# Mutating a nanobody against antibiotic biosynthesis monooxygenase

The target is antibiotic biosynthesis monooxygenase from Alphaproteobacteria.

Target sequence: MTALTIIVEFETHEGREEEFTALIREHARKTLEEEPGCLRFEVIKPIERDGTPIPNKVMVNELYANEAAVTAHENNPRLTRVRAANAPLLKSSRLILARSLSAKTTDQGLTPQQLNASNDD

Starting nanobody sequence: QLQLVESGGGLVQAGGSMRLSCAASGTIILAEMGWHRQAPGKQRELVAKIGLFGTDYDDSVKGRFTISRDNTKNTVYLQMNSLKVEDTAVYYCAALPDPYTDLWYWGQGTQVTVSS

Computed backbone of the complex, before any changes:
């Protein structure tokens, strides 16, 4: 099965962004530590064209190995506490489910192993 | 505002079958949809849920109830077979837009009555 990307766009209440960012960064760290099927979990800040941070907006970009990995994430018992802690901080959110259309073999950098192997084909 | 519209409840004899439907407004992906029920004098309890890919059921309904989703819409179905008098309750559709908030949306509920 193809790897799956989950992006969530969050809007925080005014004045609550730093608190939310700290909580979601800890959630990201714990997810990567606990869930072998979570391959990447980035917390990112939307910005304007000139680089100015957009206030009260935070996003996450998550990569999961397959559907079962997403289900395992959904069933992580820690999520109950994460939801409770986030609830007073967030005004709204939107989930986007996606997969990469970029082929890993064409868009992938070389690993040290790949650099040491013949690539004459 | 996300809105949930339930349909399909009513009266059925024990051993019978019934299908509930719930449609969420709009076309955005929801992290979870499902069914909860509340019998008279009891707390609301989860019956079945469907996440982005997986399903889960309360032990009391496993093998009898099946949750499914129209893959192109935010519509879920609960097929209830081999109904028992103990399944009598108000059934509520529920939705959670993302896994990181506790912003649950609820339908108005539909009565399911199983007669002996």
């Amino acid at each position: 099965m193809t790897a799956l990307t989950i992006i969530v766009e969050f809007e925080t209440h005014e004045g609550r962004e730093e608190e939310f960012t700290a909580l979601i960064r800890e959630h990201a760290r714990k997810t990567l530590e606990e869930e072998p099927g979570c391959l990447r979990f980035e917390v990112i800040k939307p910005i304007e064209r000139d680089g100015t941070p957009i206030p009260n907006k935070v996003m996450v970009n998550e990569l999961y190995a397959n559907e079962a990995a997403v289900t395992a994430h959904e069933n992580n018992p820690r999520l109950t506490r994460v939801r409770a802690a986030n609830a007073p901080l967030l005004k709204s959110s939107r989930l986007i489910l996606a997969r990469s259309l970029s082929a890993k073999t064409t868009d992938q950098g070389l690993t040290p192993q790949q650099l040491n192997a013949s690539n004459d084909d | 505002q996300l809105q949930l519209v339930e349909s399909g409840g009513g009266l059925v004899q024990a051993g019978g079958s019934m299908r509930l439907s719930c449609a969420a407004s709009g076309t955005i992906i929801l992290a979870e949809m499902g069914w909860h029920r509340q019998a008279p004098g009891k707390q609301r309890e989860l019956v079945a849920k469907i996440g982005l890919f997986g399903t889960d059921y309360d032990d009391s309904v496993k093998g009898r109830f099946t949750i499914s989703r129209d893959n192109t819409k935010n519509t879920v179905y609960l097929q209830m077979n081999s109904l028992k008098v103990e399944d009598t309750a108000v059934y509520y559709c529920a939705a959670l837009p993302d896994p990181y908030t506790d912003l649950w949306y609820w339908g108005q509920g539909t009565q399911v009555t199983v007669s002996s």

Nothing here is measured in an assay: every structure and every effect on binding is a model's prediction.

## Trial 1: K49T and F53N

Q: Hypothetically, would the CDR2 mutations K49T and F53N make this nanobody worse or better at binding the target?

A: Far worse, by prediction, so the starting design remains the incumbent. Binder F53 rests against target L4, E67, V70 and L97, while binder K49 only grazes target N75. The variant cannot be placed reliably. A small, polar asparagine probably suits that largely hydrophobic patch poorly, although this trial cannot separate the mutations.

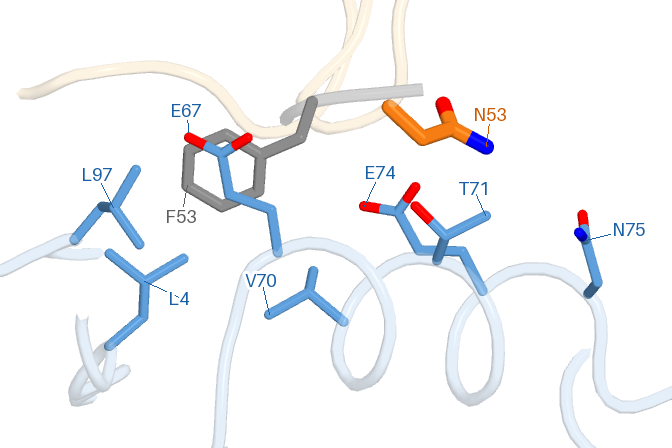
F53N, with the old side chain in gray, the new one in orange and target residues, including L4, E67, V70 and L97, in blue. Here and below, any dashes link polar atoms that lie close in one sampled model; only those that persist from model to model count as bonds in the text.

## Trial 2: G51R and G54T

Q: Do G51R and G54T in CDR2 improve complementarity with the target?

A: Yes, predicted binding improves, and both mutations enter the incumbent. Glycine 51 hardly reaches target E74, whereas arginine lies against it and hydrogen-bonds to target N75. Position 54 exchanges a backbone hydrogen bond to target T71 for packing against it. The added side chains plausibly fill space that glycine leaves empty, outweighing losses such as binder L52's contact with target V70.

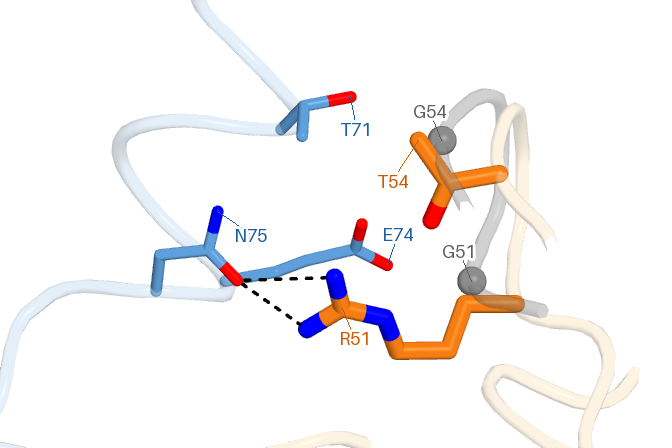
G51R and G54T beside target T71, E74 and N75.

## Trial 3: Y100P

Q: If the binder carried Y100P in CDR3, would its binding get stronger?

A: No, it is predicted to weaken sharply, and the incumbent stays. The tyrosine sits among target V8, F10, H27, E62, H73 and L79, hydrogen-bonding to E62 and H73 and, through its backbone, to target N86. With proline, no dependable pose emerges. Proline lacks the aromatic ring, the hydroxyl and the backbone NH, so it probably cannot satisfy this partly greasy, partly polar pocket.

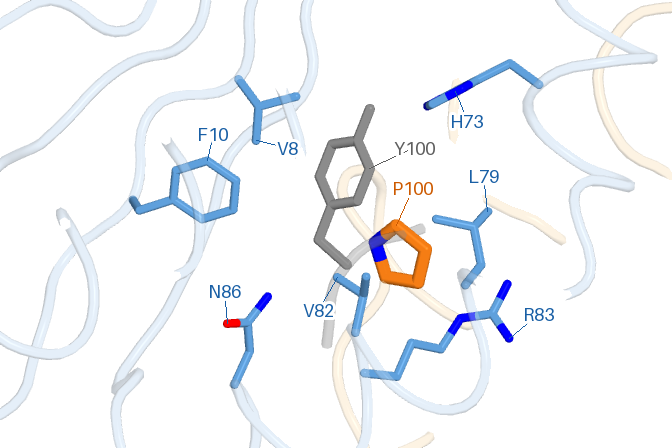
Y100P laid onto the earlier design's pose, among target residues including V8, F10, H73 and N86.

## Trial 4: R51N and D98N

Q: What happens to binding on introducing R51N in CDR2 and D98N in CDR3?

A: Predicted binding decreases, so neither is kept. The nanobody adopts a different pose, in which position 51 leaves target E74 and N75 and makes a backbone hydrogen bond to target R83. Position 98 loses its packing against target V8 and S93 and its hydrogen bond to S93. With the pose altered, neither mutation can be blamed alone.

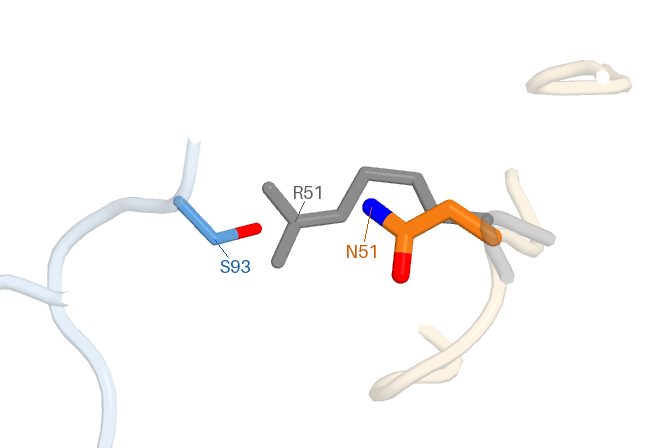
R51N, with the old binder laid onto the new pose and target S93 drawn.

## Trial 5: R51L and T54S

Q: If the incumbent acquires R51L and T54S, in which direction does binding move?

A: Probably nowhere; the prediction stays about flat and the incumbent stands. Leucine 51 keeps the packing against target E74 but cannot hydrogen-bond to target N75, and serine 54 only brushes target T71 and N75. Binder L52 regains contact with target V70 and a backbone hydrogen bond to target E74, which may compensate. A positive charge at 51 thus seems dispensable here.

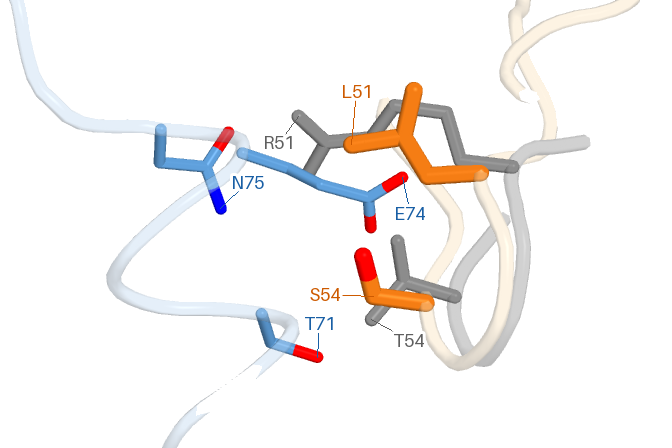
R51L and T54S next to target T71, E74 and N75.

## Trial 6: R51T and W104Y

Q: What is the outcome of R51T and W104Y for complex formation?

A: Complex formation is predicted to be disfavoured, and both are dropped. The pose changes, with position 51 giving up target E74 and N75 for a backbone hydrogen bond to target R83. CDR3 position 104 has no lasting target contact as either residue. Threonine may be too short to replace arginine, though an indirect effect of W104Y remains possible.

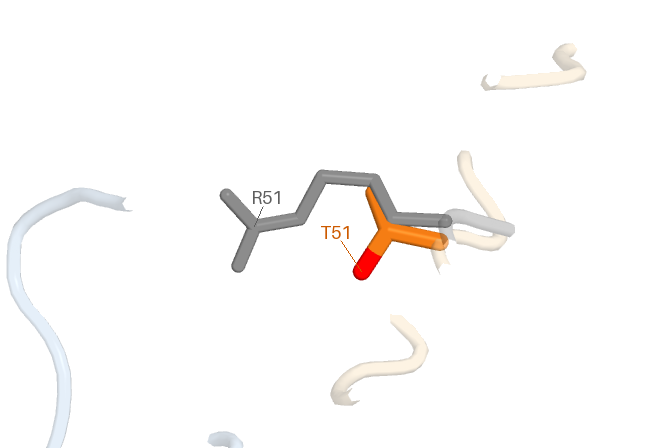
R51T, with the old binder laid onto the new pose and no target residue near enough to draw.

## Trial 7: D98T and L103N

Q: Would D98T and L103N in CDR3 make the nanobody worse or better at binding?

A: Better, by prediction, and both join the incumbent. Locally, contacts thin out: threonine 98 only skims target S93, without aspartate's hydrogen bond, and position 103 trades packing against target S92 for a faint touch on target A87. Elsewhere, binder L30 meets target L95 and L97, and binder E32 forms a salt bridge with target R83, while binder I28 and I29 lose contacts. The benefit may come from this rearrangement.

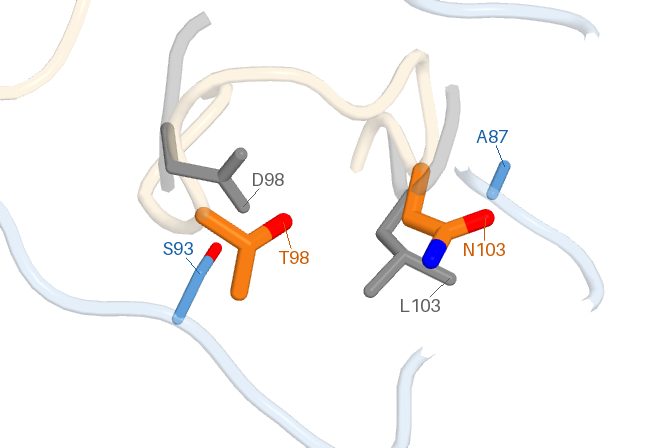
D98T and L103N near target A87 and S93, with the old binder laid onto the new pose.

## Trial 8: F53L and Y100K

Q: Do F53L and Y100K improve the fit at the interface?

A: No, predicted binding worsens greatly, and the incumbent holds. The variant has no credible pose. It loses both the CDR2 ring that covers target L4, V70 and L97 and the CDR3 ring beside target V8, F10 and L79. Leucine offers less surface, and lysine would bring a charge among hydrophobic residues, so either could contribute.

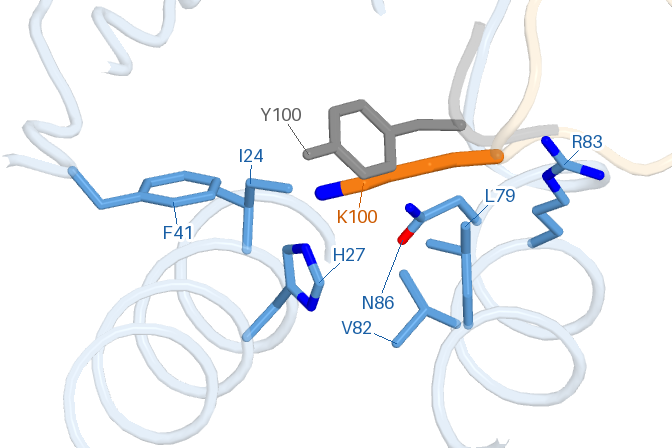
Y100K laid onto the earlier design's pose, with target residues including H27, F41, L79 and N86.

## Trial 9: P97R and D102Y

Q: If the binder carried P97R and D102Y in CDR3, would it bind more strongly?

A: No, binding is expected to weaken, so neither is retained. Arginine 97 hydrogen-bonds to the backbone of target S93, which proline scarcely reaches, and tyrosine 102 contacts target R83 and A84 just as aspartate does. Binder T98 gains contacts too, but binder L30 leaves target L95 and L97, and binder E32 loses its salt bridge. Removing proline may reshape the loop at a cost the gains do not repay.

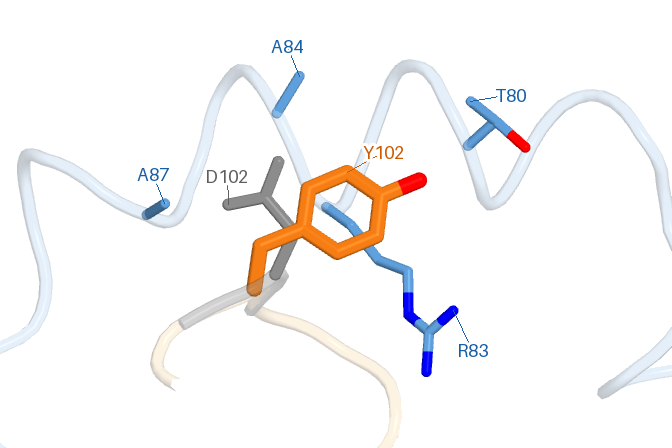
D102Y beside target T80, R83, A84 and A87.

## Trial 10: T98S

Q: Suppose T98S is introduced into CDR3. What happens to binding?

A: Predicted binding stays about level, and the incumbent keeps threonine. Serine turns a glancing contact with target S93 into a hydrogen bond. Binder I28 and I29 return to target R94 and L95, while binder L30 loses its packing and binder E32 its salt bridge. These exchanges appear to cancel, suggesting that either small hydroxyl side chain suits the position.

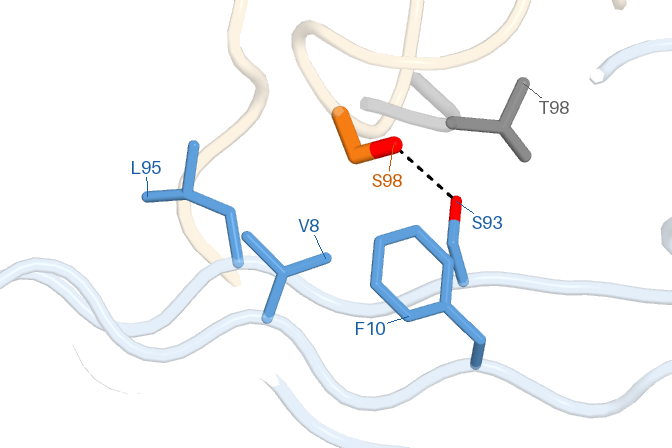
T98S among target V8, F10, S93 and L95.

## Trial 11: L52N and P99A

Q: With L52N and P99A added to the incumbent, which way would binding move?

A: Steeply downward, the model predicts, so both are discarded. In CDR2, L52 leans on target E74. In CDR3, P99 fits against target V8, S93, R94 and L95, with a backbone hydrogen bond to S93. The variant finds no trustworthy placement. Lost nonpolar surface and a looser CDR3 are both plausible causes, and this pairing cannot distinguish them.

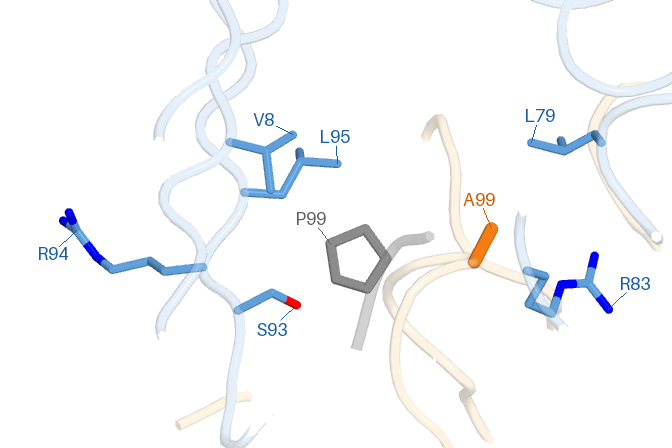
P99A with target residues including V8, S93, R94 and L95.

## Trial 12: T54A and L96D

Q: How do T54A in CDR2 and L96D in CDR3 affect complex formation?

A: It is predicted to be strongly disfavoured, leaving the incumbent in place. Aspartate 96 replaces leucine's packing against target R83 with a salt bridge, and position 54 swaps packing against target T71 for a backbone hydrogen bond to target E74. Binder L30 and F53 both lose target L97. The new polar links apparently fail to make up for the lost packing.

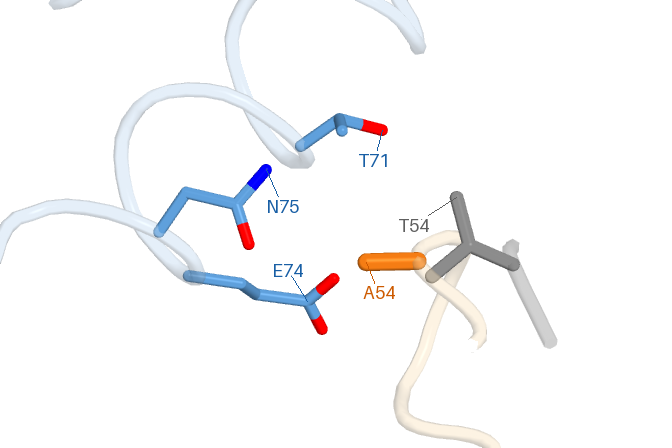
T54A near target T71, E74 and N75.

## Trial 13: R51Y

Q: Hypothetically, would R51Y make this binder worse or better at binding?

A: Much worse, according to the prediction, so arginine stays. It lies along target E74 and hydrogen-bonds to that residue's backbone and to target N75. With tyrosine, the model cannot settle on a pose. A rigid, bulky ring probably cannot follow this surface as a flexible chain does.

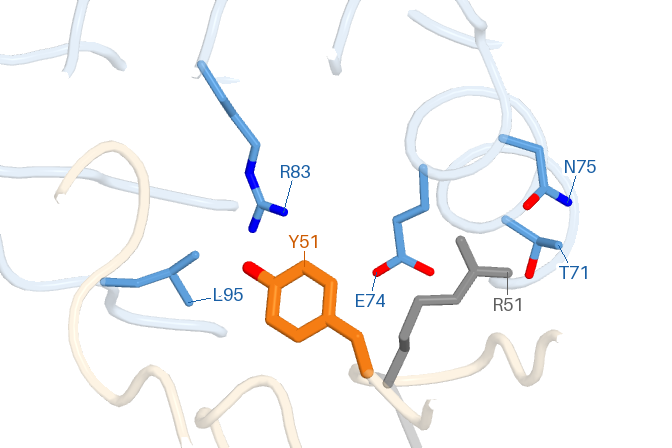
R51Y with target residues including T71, E74 and N75.

## Trial 14: R51G

Q: Does R51G, which restores the starting residue, improve complementarity?

A: No, modelled binding worsens greatly, and the incumbent is unchanged. Glycine loses arginine's hydrogen bonds and retains only slight contact with target E74. Binder L52, F53 and T54 pick up contacts with E74, evidently without compensating. This single mutation shows that the side chain at 51 matters in the incumbent, and it suggests that G51R contributes to the gain in trial 2.

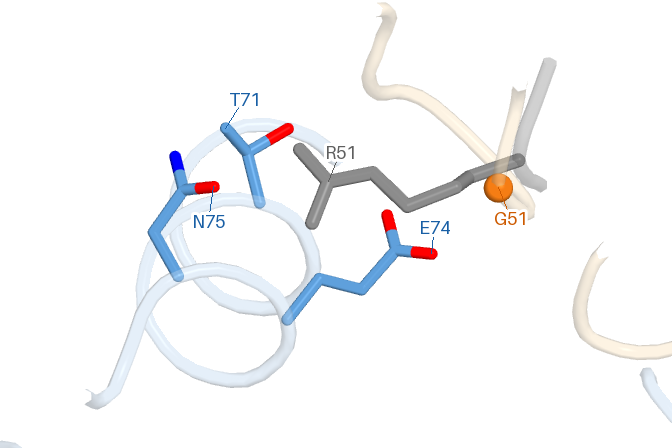
R51G beside target T71, E74 and N75.

## Trial 15: L96E

Q: If the binder carried L96E in CDR3, would its binding strengthen?

A: No, it is predicted to weaken severely, so leucine remains. Glutamate forms a salt bridge with target R83 in place of leucine's packing, but binder E32 loses its own bridge to R83, and binder P99 loses packing against target S93 and R94. Together with trial 12, this suggests that position 96 is better nonpolar than acidic, even beside an arginine.

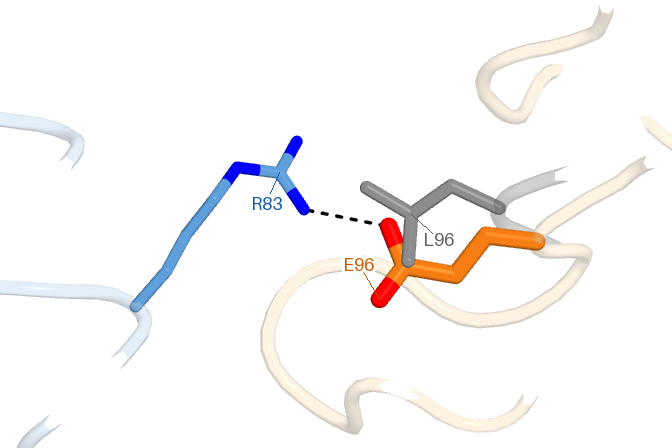
L96E next to target R83.

## Trial 16: F53N

Q: What happens to binding when F53N is introduced by itself?

A: Predicted binding falls sharply, and the incumbent keeps phenylalanine. Without the ring against target L4, E67, V70 and L97, no reliable complex emerges. The mutation is damaging without K49T, so it could account for trial 1, most likely by leaving a hydrophobic patch without a matching partner.

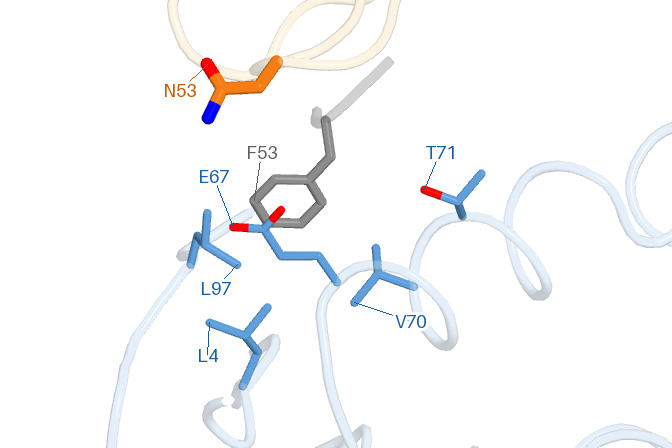
F53N laid onto the earlier design's pose, with target L4, E67, V70, T71 and L97.

## Trial 17: R51H and P99L

Q: If the incumbent acquires R51H and P99L, where does binding go?

A: Far downward, by prediction, and neither is carried forward. The variant has no convincing pose. Histidine may lack arginine's reach toward target E74 and N75, while leucine removes proline's backbone constraint beside target V8, S93, R94 and L95. Position 99 changes only alongside another mutation, here as in trial 11, so its own importance is uncertain.

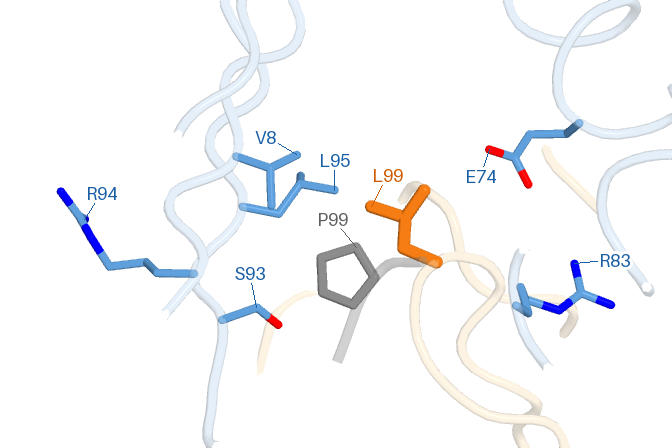
P99L among target residues including V8, S93, R94 and L95.

## Trial 18: I28G

Q: What outcome does I28G in CDR1 have for complex formation?

A: Complex formation is predicted to be favoured, and the variant becomes the incumbent. Neither isoleucine nor glycine holds a steady contact with the target here, so direct contacts do not explain the gain. Elsewhere, binder L52 reaches target L95, and binder T98 gains packing against target V8 and a hydrogen bond to target S93. Binder L30 leaves target L95 and L97, and binder P99 leaves V8. Glycine's flexibility may let the loops settle differently.

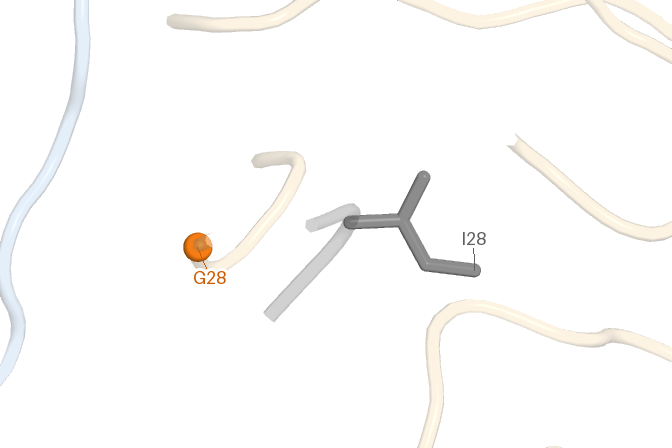
I28G, with the old binder laid onto the new pose and no target residue close enough to show.

## The final design: I28G, G51R, G54T, D98T and L103N

The overall best design comes from trial 18. It is predicted to be far better than the start, and its interface is modelled with confidence.

Final sequence: QLQLVESGGGLVQAGGSMRLSCAASGTGILAEMGWHRQAPGKQRELVAKIRLFTTDYDDSVKGRFTISRDNTKNTVYLQMNSLKVEDTAVYYCAALPTPYTDNWYWGQGTQVTVSS

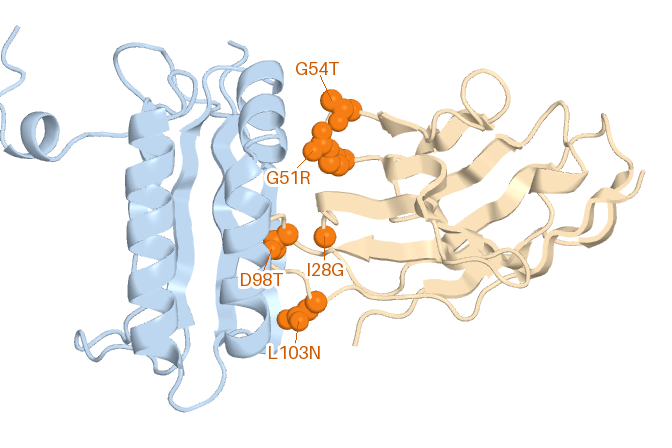
The whole final complex, with the target in pale blue, the binder in pale orange and the side chains that differ from the start as orange spheres.

## What this target wants from a binder

The predictions favour aromatic anchors at binder positions 53 and 100. Phenylalanine 53 covers target L4, E67, V70 and L97. Tyrosine 100 fills the pocket lined by target V8, F10, H27 and L79 while hydrogen-bonding to target E62 and H73.

Around these, they favour a side chain at binder 51 that can lie along target E74: arginine does, and leucine performs similarly when paired with T54S. Threonine at 54 supplies packing against target T71, threonine or serine suits 98 beside target S93, and leucine is preferred to an acid at 96. Glycine at 28 seems to help indirectly. Asparagine at 103 ends up hydrogen-bonded to the backbone of target A87, though its separate contribution is untested.

The predictions argue against asparagine at 53, proline at 100, glycine or tyrosine at 51, and acidic residues at 96. Paired mutations that replace binder L52, P97 or P99 also fare poorly, with the blame less certain. A new salt bridge or hydrogen bond does not by itself improve predicted binding, so each is best weighed against the packing lost across the whole interface.